# Mutating an antibody Fv against a STAS/SEC14 domain protein

The target was a STAS/SEC14 domain-containing protein from Myxococcota, possibly a single domain of it.

Target sequence: MALRARFQGHLDAAEGARAADAFAERLAEATPPVAVIFDVREMSGYDSGARKAWQERLWPLRKRIASIRLRGGTPIVRMGGTTLGMLLGIRVHTE

Starting Fv (heavy chain H: and light chain L:, each numbered sequentially): VH: EVQLQQSGPELVKPGASVKISCKASGYDFDNTKINWVKQSHGKNLEWIGLIRTSNGSTRYNQKFKGKATLTVDKSSRTAYMELLSLTSEDSAVYYCARSGIDVNFFKVWGAGTTVTVSS VL: DIQMTQTTSSLSASLGDRVTISCRASQDIRRMVHWYQQKPDGTVNLLIFYTRTKKSGVPSRFSGSGSGTDYSLTISNLEQEDIATYFCQQSYGGVLTFGGGTKLEIK

This is the structural model for those sequences.
């Protein structure tokens, strides 16, 4: 099963937390294993609080995730996504 | 909207049994767990057990083994709980509640079924 | 079994107040705590799962926090519709258990 999230512009801590809440609810309802796809082609950056919020929300659900794919992204955004995957123990693929 | 519709209130005598139903609507019944929760005296909540809707497998709180039997009918999208050998201590409101596969929090709750055991 | 303790059984507050409802586990539950609201008519709604994650449609004034054995639900800017009993529930143990509930009333 695939779950997708698309990001545009800068993701601040508050919006990051709201987006992470919504995504975690979808992940909890999904049938594992889940392929996660982050479309970051139009993402310019993120606050460290946003990355932390996503890590906190996905951690209890991490075993449902088979893989994370990042579509696009600047070097900073890709580093953020790779760091998130590393902290969750999930392989991240960039494309 | 996704809902769980429970059968109506039951007034029963000690020693009898009762079967409570919980019908699912508005979502994929085959990939969930139906949990049952007892609420005593309008306050205390106790988890009774769960049943997987896909294959009918169950897990029980040890306290309720021998008291409760959980079943499911996939064709009618209905879960059942039968309570056996009723005593006054079984008088309570009984909820069914849905959880996803491999998660144990309850996103959708039925309205509850009141069971009153009296002589 | 893991015991969940809500020491405050009843709590009164004014509209607009910030209230915090506490829940303590008998052992570390690794943040596997969930919060429910039971309205006076008996309707039960999930508010928060895994300590901090808000279910969709839950107002932003609800938040959760905690770790280890100590957890809390905070309601900021209290509204009339928040009159309810609030329960914590753990899912770390093999037997799912609930706190005794905290009844919230508006002065």

All structures and binding outcomes here were predicted by computer, and none was measured.

## Variant 1: H:I101L, L:Y50R, L:R52M

In the starting template, H:I101 made a backbone hydrogen bond to target R64, and L:Y50 rested on target P60 and L61. L:R52 formed a salt bridge with target E56, close to the like-charged R57.

The variant ranked far worse and could not be placed reliably. Putting arginine against a nonpolar patch may have contributed.

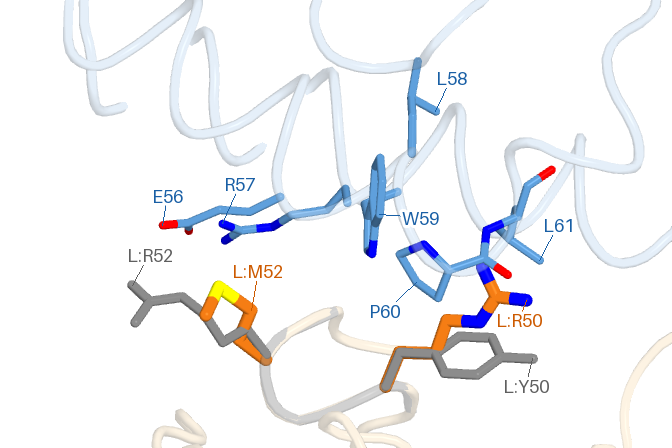
L:Y50R and L:R52M overlaid on the template pose near target E56, R57, P60 and L61, with old side chains gray, new ones orange and target residues blue. In every panel, a dashed line is a polar contact in that particular model; the discussion ignores those that don't recur across predictions.

## Variant 2: H:R98L, L:F49K, L:Y50E

H:R98 paired with target E29, framework residue L:F49 lay against target A24 and E25, and L:Y50 covered target P60 and L61.

These mutations were predicted to be very damaging. No dependable pose emerged, plausibly because a salt bridge was removed while two packing rings became charged side chains.

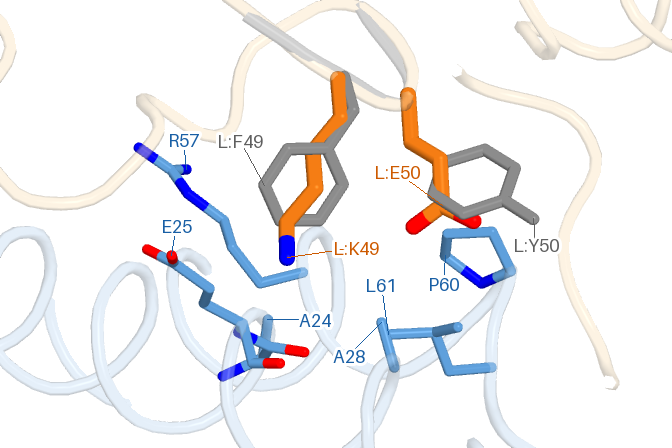
L:F49K and L:Y50E overlaid on the template pose near target A24, E25, P60 and L61.

## Variant 3: H:D102G, L:R52K, L:K54Y

H:D102 grazed target P32 and R64, L:R52 paired with target E56, and L:K54 made a backbone hydrogen bond to target D21.

This set ranked far below the template, with no convincing placement. Glycine may have loosened CDR-H3, but there were no contacts to confirm a cause.

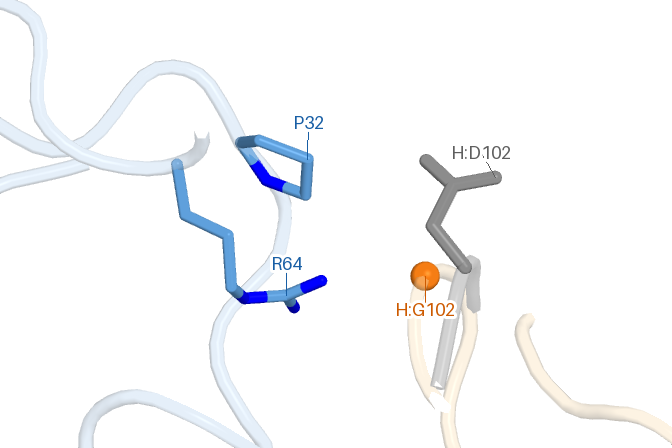
H:D102G overlaid on the template pose near target P32 and R64.

## Variant 4: H:R98G, H:I101V, L:S56N

H:R98 bridged to target E29, H:I101 hydrogen-bonded to target R64, and L:S56 held target E25 through backbone and side-chain hydrogen bonds.

The combination was predicted to be harmful. H:G98 had no stable partner, H:V101 only brushed target P32, and L:N56 kept just the backbone bond. H:K107 also stopped packing against target E25, and L:K54 lost its bond to target D21. A thinner polar network probably explained the drop.

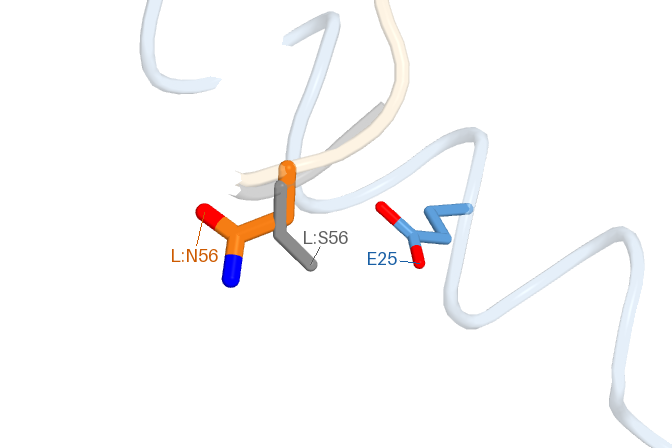
L:S56N beside target E25.

## Variant 5: L:Y50Q, L:R52K, L:K55V

L:Y50 sat on target P60 and L61, L:R52 paired with target E56, and L:K55 only skimmed target E25.

The result ranked far worse, and its pose was uncertain. Lysine preserved the charge at L:52, so the lost ring at L:50 was a reasonable suspect, though not an isolated one.

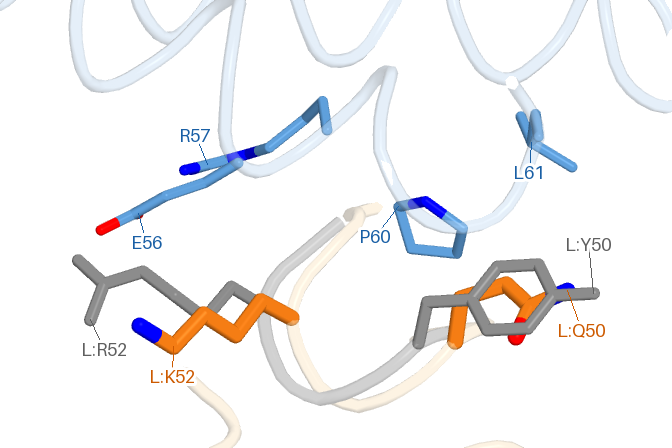
L:R52K and L:Y50Q with target E56, R57, P60 and L61.

## Variant 6: H:R98L, H:D102E, L:Y50L

H:R98 engaged target E29, H:D102 lightly touched target P32 and R64, and L:Y50 lay over target P60 and L61.

Together the mutations were predicted to be highly harmful, leaving no reliable complex. Leucine might have been a poor substitute for a flat ring, or the missing salt bridge might have mattered more.

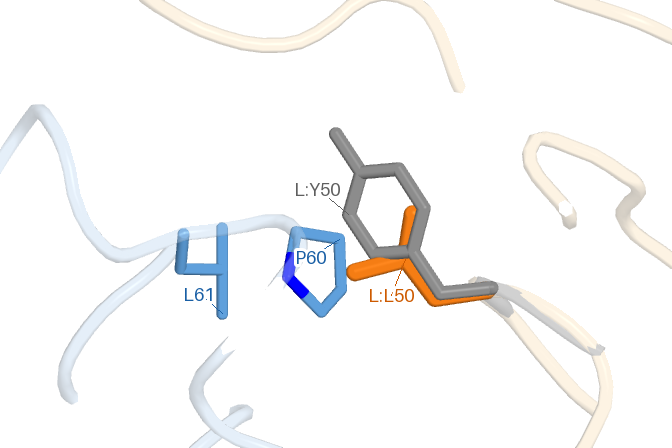
L:Y50L overlaid on the template pose near target P60 and L61.

## Variant 7: H:V103T, L:Y50F, L:R52Y

H:V103 grazed target A28, L61 and R64, while L:Y50 covered target P60 and L61. L:R52 paired with target E56 beside the positive R57.

This variant ranked far better and became the template. L:F50 kept the packing, L:Y52 lay against target E56 and R57, and H:T103 made only light contact. Salt bridges appeared from H:D102 to target R64 and from L:K54 to target D21. Meanwhile H:I101 lost its backbone bond, and H:F105 and L:F49 stopped packing against target A28 and A24, respectively.

Tyrosine plausibly relieved repulsion from target R57 while supplying a broad packing surface, although the three mutations shared the credit.

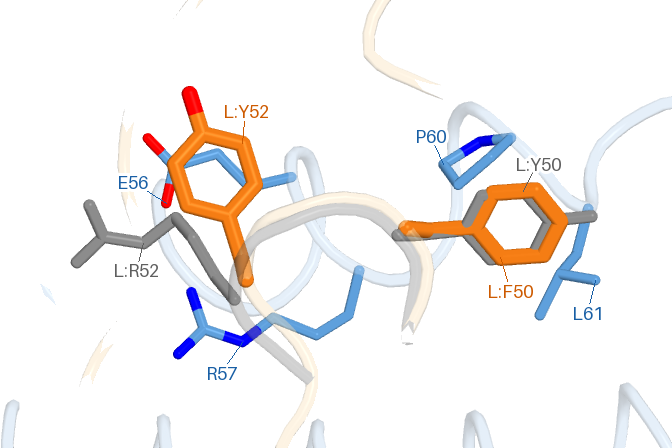
L:R52Y and L:Y50F with target E56, R57, P60 and L61.

## Variant 8: L:F50Y, L:Y52S, L:T53I

In the new template, L:F50 contacted target P60 and L61, L:Y52 target E56 and R57, and L:T53 target D21 and R57.

The changes were predicted to be severely damaging, and the Fv shifted. L:Y50 kept its patch, L:S52 hydrogen-bonded to target D21, and L:I53 moved onto target A24 and E25. L:R30 reached target W59, while L:R31 met target E56 near the like-charged R57. These gains apparently did not repay the broken salt bridges from H:R98 and H:K107 to target E29 and E25.

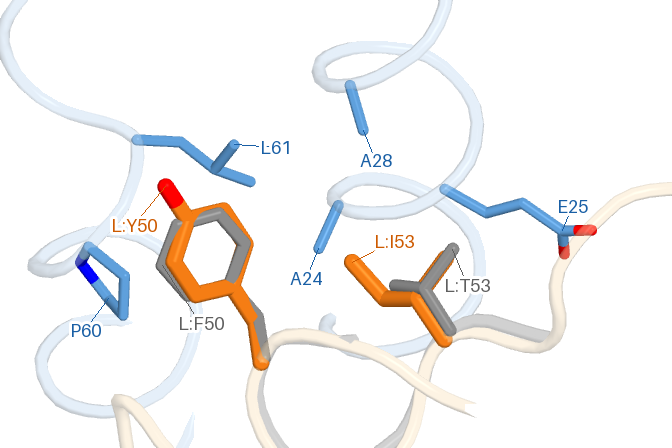
L:T53I and L:F50Y near target A24, E25, P60 and L61, with the template overlaid on the new pose.

## Variant 9: H:R98I, H:T103F, L:S56G

H:R98 paired with target E29, H:T103 brushed target A28 and R64, and L:S56 hydrogen-bonded to target E25.

The design ranked far worse. H:F103 packed against target A28, L61 and R64, L:F49 reached target A28, and L:R31 bridged to target E56. However, H:I98 had no stable contact, L:G56 kept only the backbone bond, H:K107 released target E25, and L:T53 left target D21. Extra packing seemingly could not replace the hold on these acidic residues.

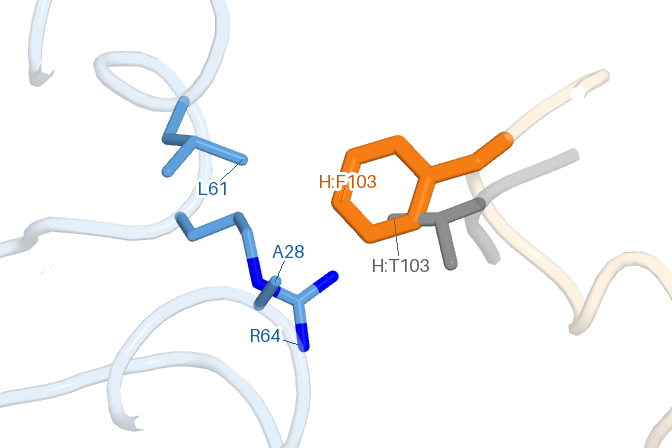
H:T103F with target A28, L61 and R64.

## Variant 10: L:Y52G, L:K55R, L:S56V

L:Y52 lay against target E56 and R57, while L:K55 skimmed target E25 and L:S56 hydrogen-bonded to it.

This trio was predicted to be very harmful and gave no trustworthy pose. Removing both the tyrosine ring and the serine hydroxyl was a likely cause.

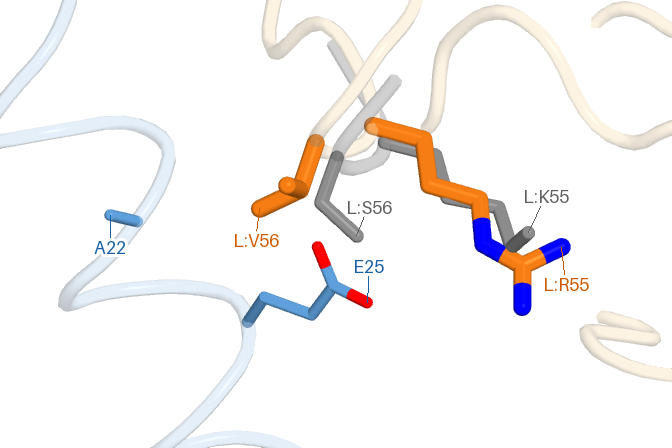
L:S56V and L:K55R overlaid on the template pose near target A22 and E25.

## Variant 11: H:R98K, H:T103M, L:T53K

H:R98 bridged to target E29, H:T103 grazed target A28 and R64, and L:T53 nestled against target D21 and R57.

The variant ranked far worse, with its placement unresolved. A long, positive side chain at L:53 may have crowded or repelled target R57.

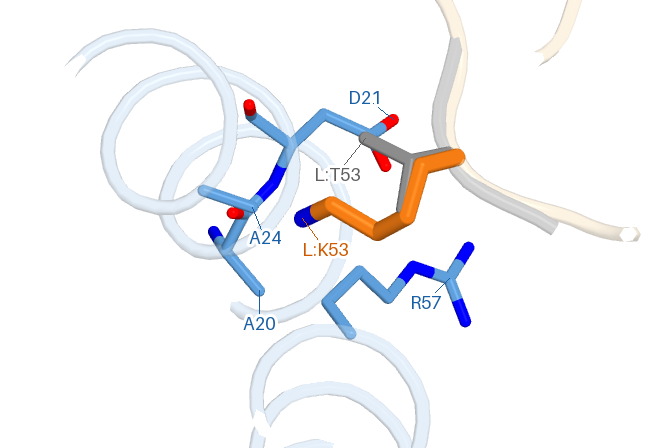
L:T53K overlaid on the template pose near target D21, A24 and R57.

## Variant 12: H:R98Y, L:T53K, L:K55I

H:R98 paired with target E29, L:T53 contacted target D21 and R57, and L:K55 just reached target E25.

These mutations were predicted to be strongly damaging. No credible pose was found, perhaps because the lost salt bridge compounded the effect of lysine near target R57.

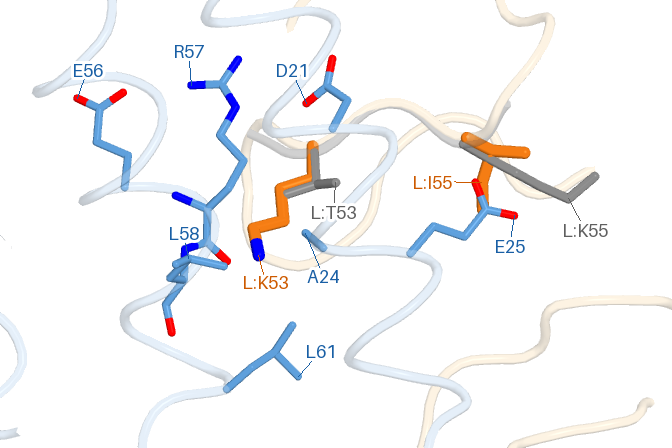
L:T53K and L:K55I overlaid on the template pose near target D21, E25 and R57.

## Variant 13: H:K33E, H:K107F, L:K55R

H:K33 had no lasting target contact. H:K107 packed against target E25 and formed salt bridges with it and E29, while L:K55 only grazed target E25.

The set was predicted to be advantageous and became the template. H:F107 lay on target A28 and E29, L:R55 bridged to target E25, and H:E33 remained unengaged. H:I101 regained its bond to target R64, and H:T103 and L:F49 packed against target A28 and A24, respectively. The H:D102 and L:K54 salt bridges disappeared.

Arginine probably took over charge pairing at target E25 while phenylalanine added packing, though neither was tested alone.

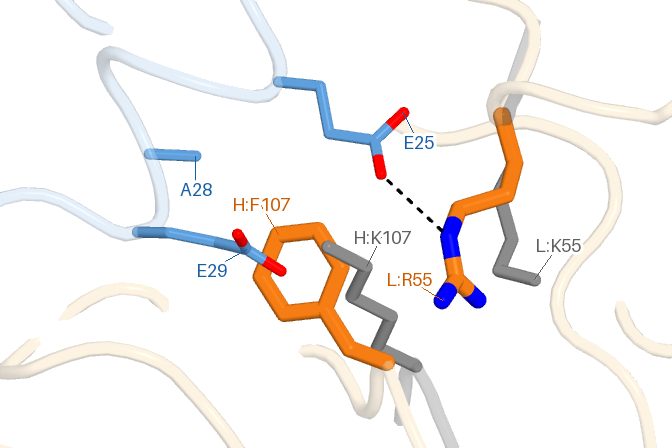
H:K107F and L:K55R with target E25, A28 and E29.

## Variant 14: L:F49I, L:Y52K, L:K54Y

L:F49 rested on target A24 and E25, and L:Y52 on target E56. L:K54 lightly touched target D21 and E25.

Against the updated template, this ranked far worse. L:I49 lost stable contact, and L:Y54 merely brushed target D21. L:K52 bridged to target E56 but sat near R57, so renewed repulsion and lost ring packing were both plausible causes.

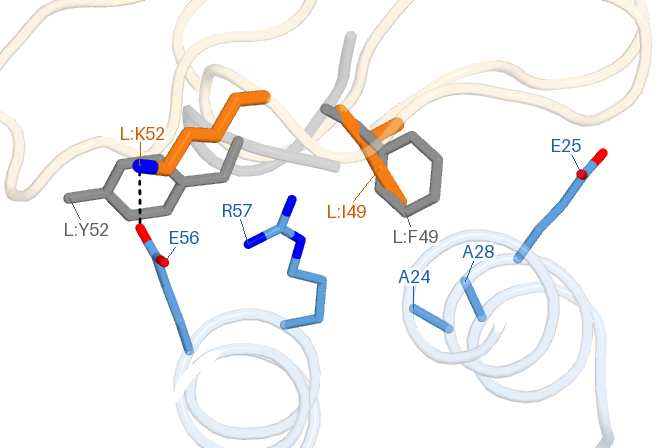
L:Y52K and L:F49I with target A24, E25, E56 and R57.

## Variant 15: H:Y27R, L:K54R, L:R55K

H:Y27 had no consistent target partner, L:K54 skimmed target D21 and E25, and L:R55 paired with target E25.

The mutations were predicted to be tolerated, ranking about level, and were not carried forward. H:R27 stayed unengaged, L:K55 kept the salt bridge, and L:R54 added one to target D21. That addition brought no evident net gain, perhaps because surface ion pairs compete with water.

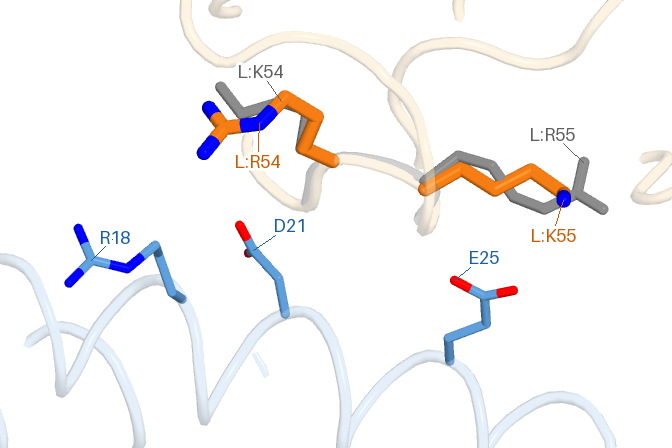
L:K54R and L:R55K with target R18, D21 and E25.

## Variant 16: H:T103Q, H:F107N, L:Y52Q

H:T103 packed against target A28, H:F107 against target A28 and E29, and L:Y52 against target E56.

Switching all three to amides was predicted to be very damaging. The pose moved, none of the new residues held a stable contact, and L:S56 lost a hydrogen bond to target E25. The polar replacements probably lacked suitable packing surfaces.

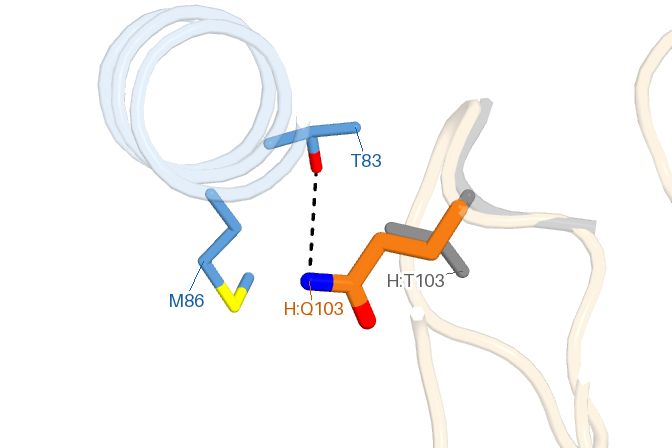
H:T103Q near target T83 and M86, with the template overlaid on the new pose.

## What the predictions favored

The best design was variant 13, which ranked far better than the start. It carried H:K33E, H:V103T, H:K107F, L:Y50F, L:R52Y and L:K55R.

Final Fv: VH: EVQLQQSGPELVKPGASVKISCKASGYDFDNTEINWVKQSHGKNLEWIGLIRTSNGSTRYNQKFKGKATLTVDKSSRTAYMELLSLTSEDSAVYYCARSGIDTNFFFVWGAGTTVTVSS VL: DIQMTQTTSSLSASLGDRVTISCRASQDIRRMVHWYQQKPDGTVNLLIFFTYTKRSGVPSRFSGSGSGTDYSLTISNLEQEDIATYFCQQSYGGVLTFGGGTKLEIK

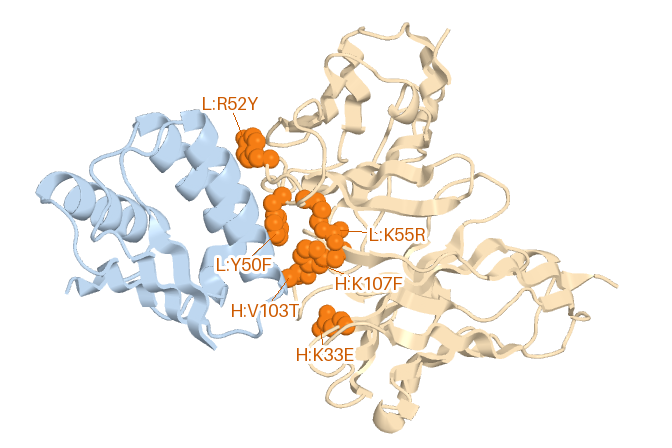
The final complex, with the target pale blue, the binder pale orange and side chains that differ from the start as orange spheres.

CDR-L2 and CDR-H3 carried most of the modelled interface, mainly against two helical stretches of the target. Because mutations came in groups, the preferences at single positions remained inferences.

Along the acidic stretch, the predictions favored arginine at H:98 for target E29, plus arginine or lysine at L:55 and serine at L:56 for target E25. Phenylalanines at L:49, H:105 and H:107, with a compact threonine at H:103, covered the surface around target A24 and A28.

On the other stretch, they favored uncharged aromatics: L:F50 over target P60 and L61, and L:Y52 against target E56. The small L:T53 fitted against target D21 and R57, while H:I101 packed against target P32 and made a backbone bond to R64.

The changes to avoid, by these predictions, were positive charge at L:52 or L:53 beside target R57, loss of the rings at L:49, L:50 or L:52, and trading away the polar contacts of H:R98 and L:S56 for bulk elsewhere.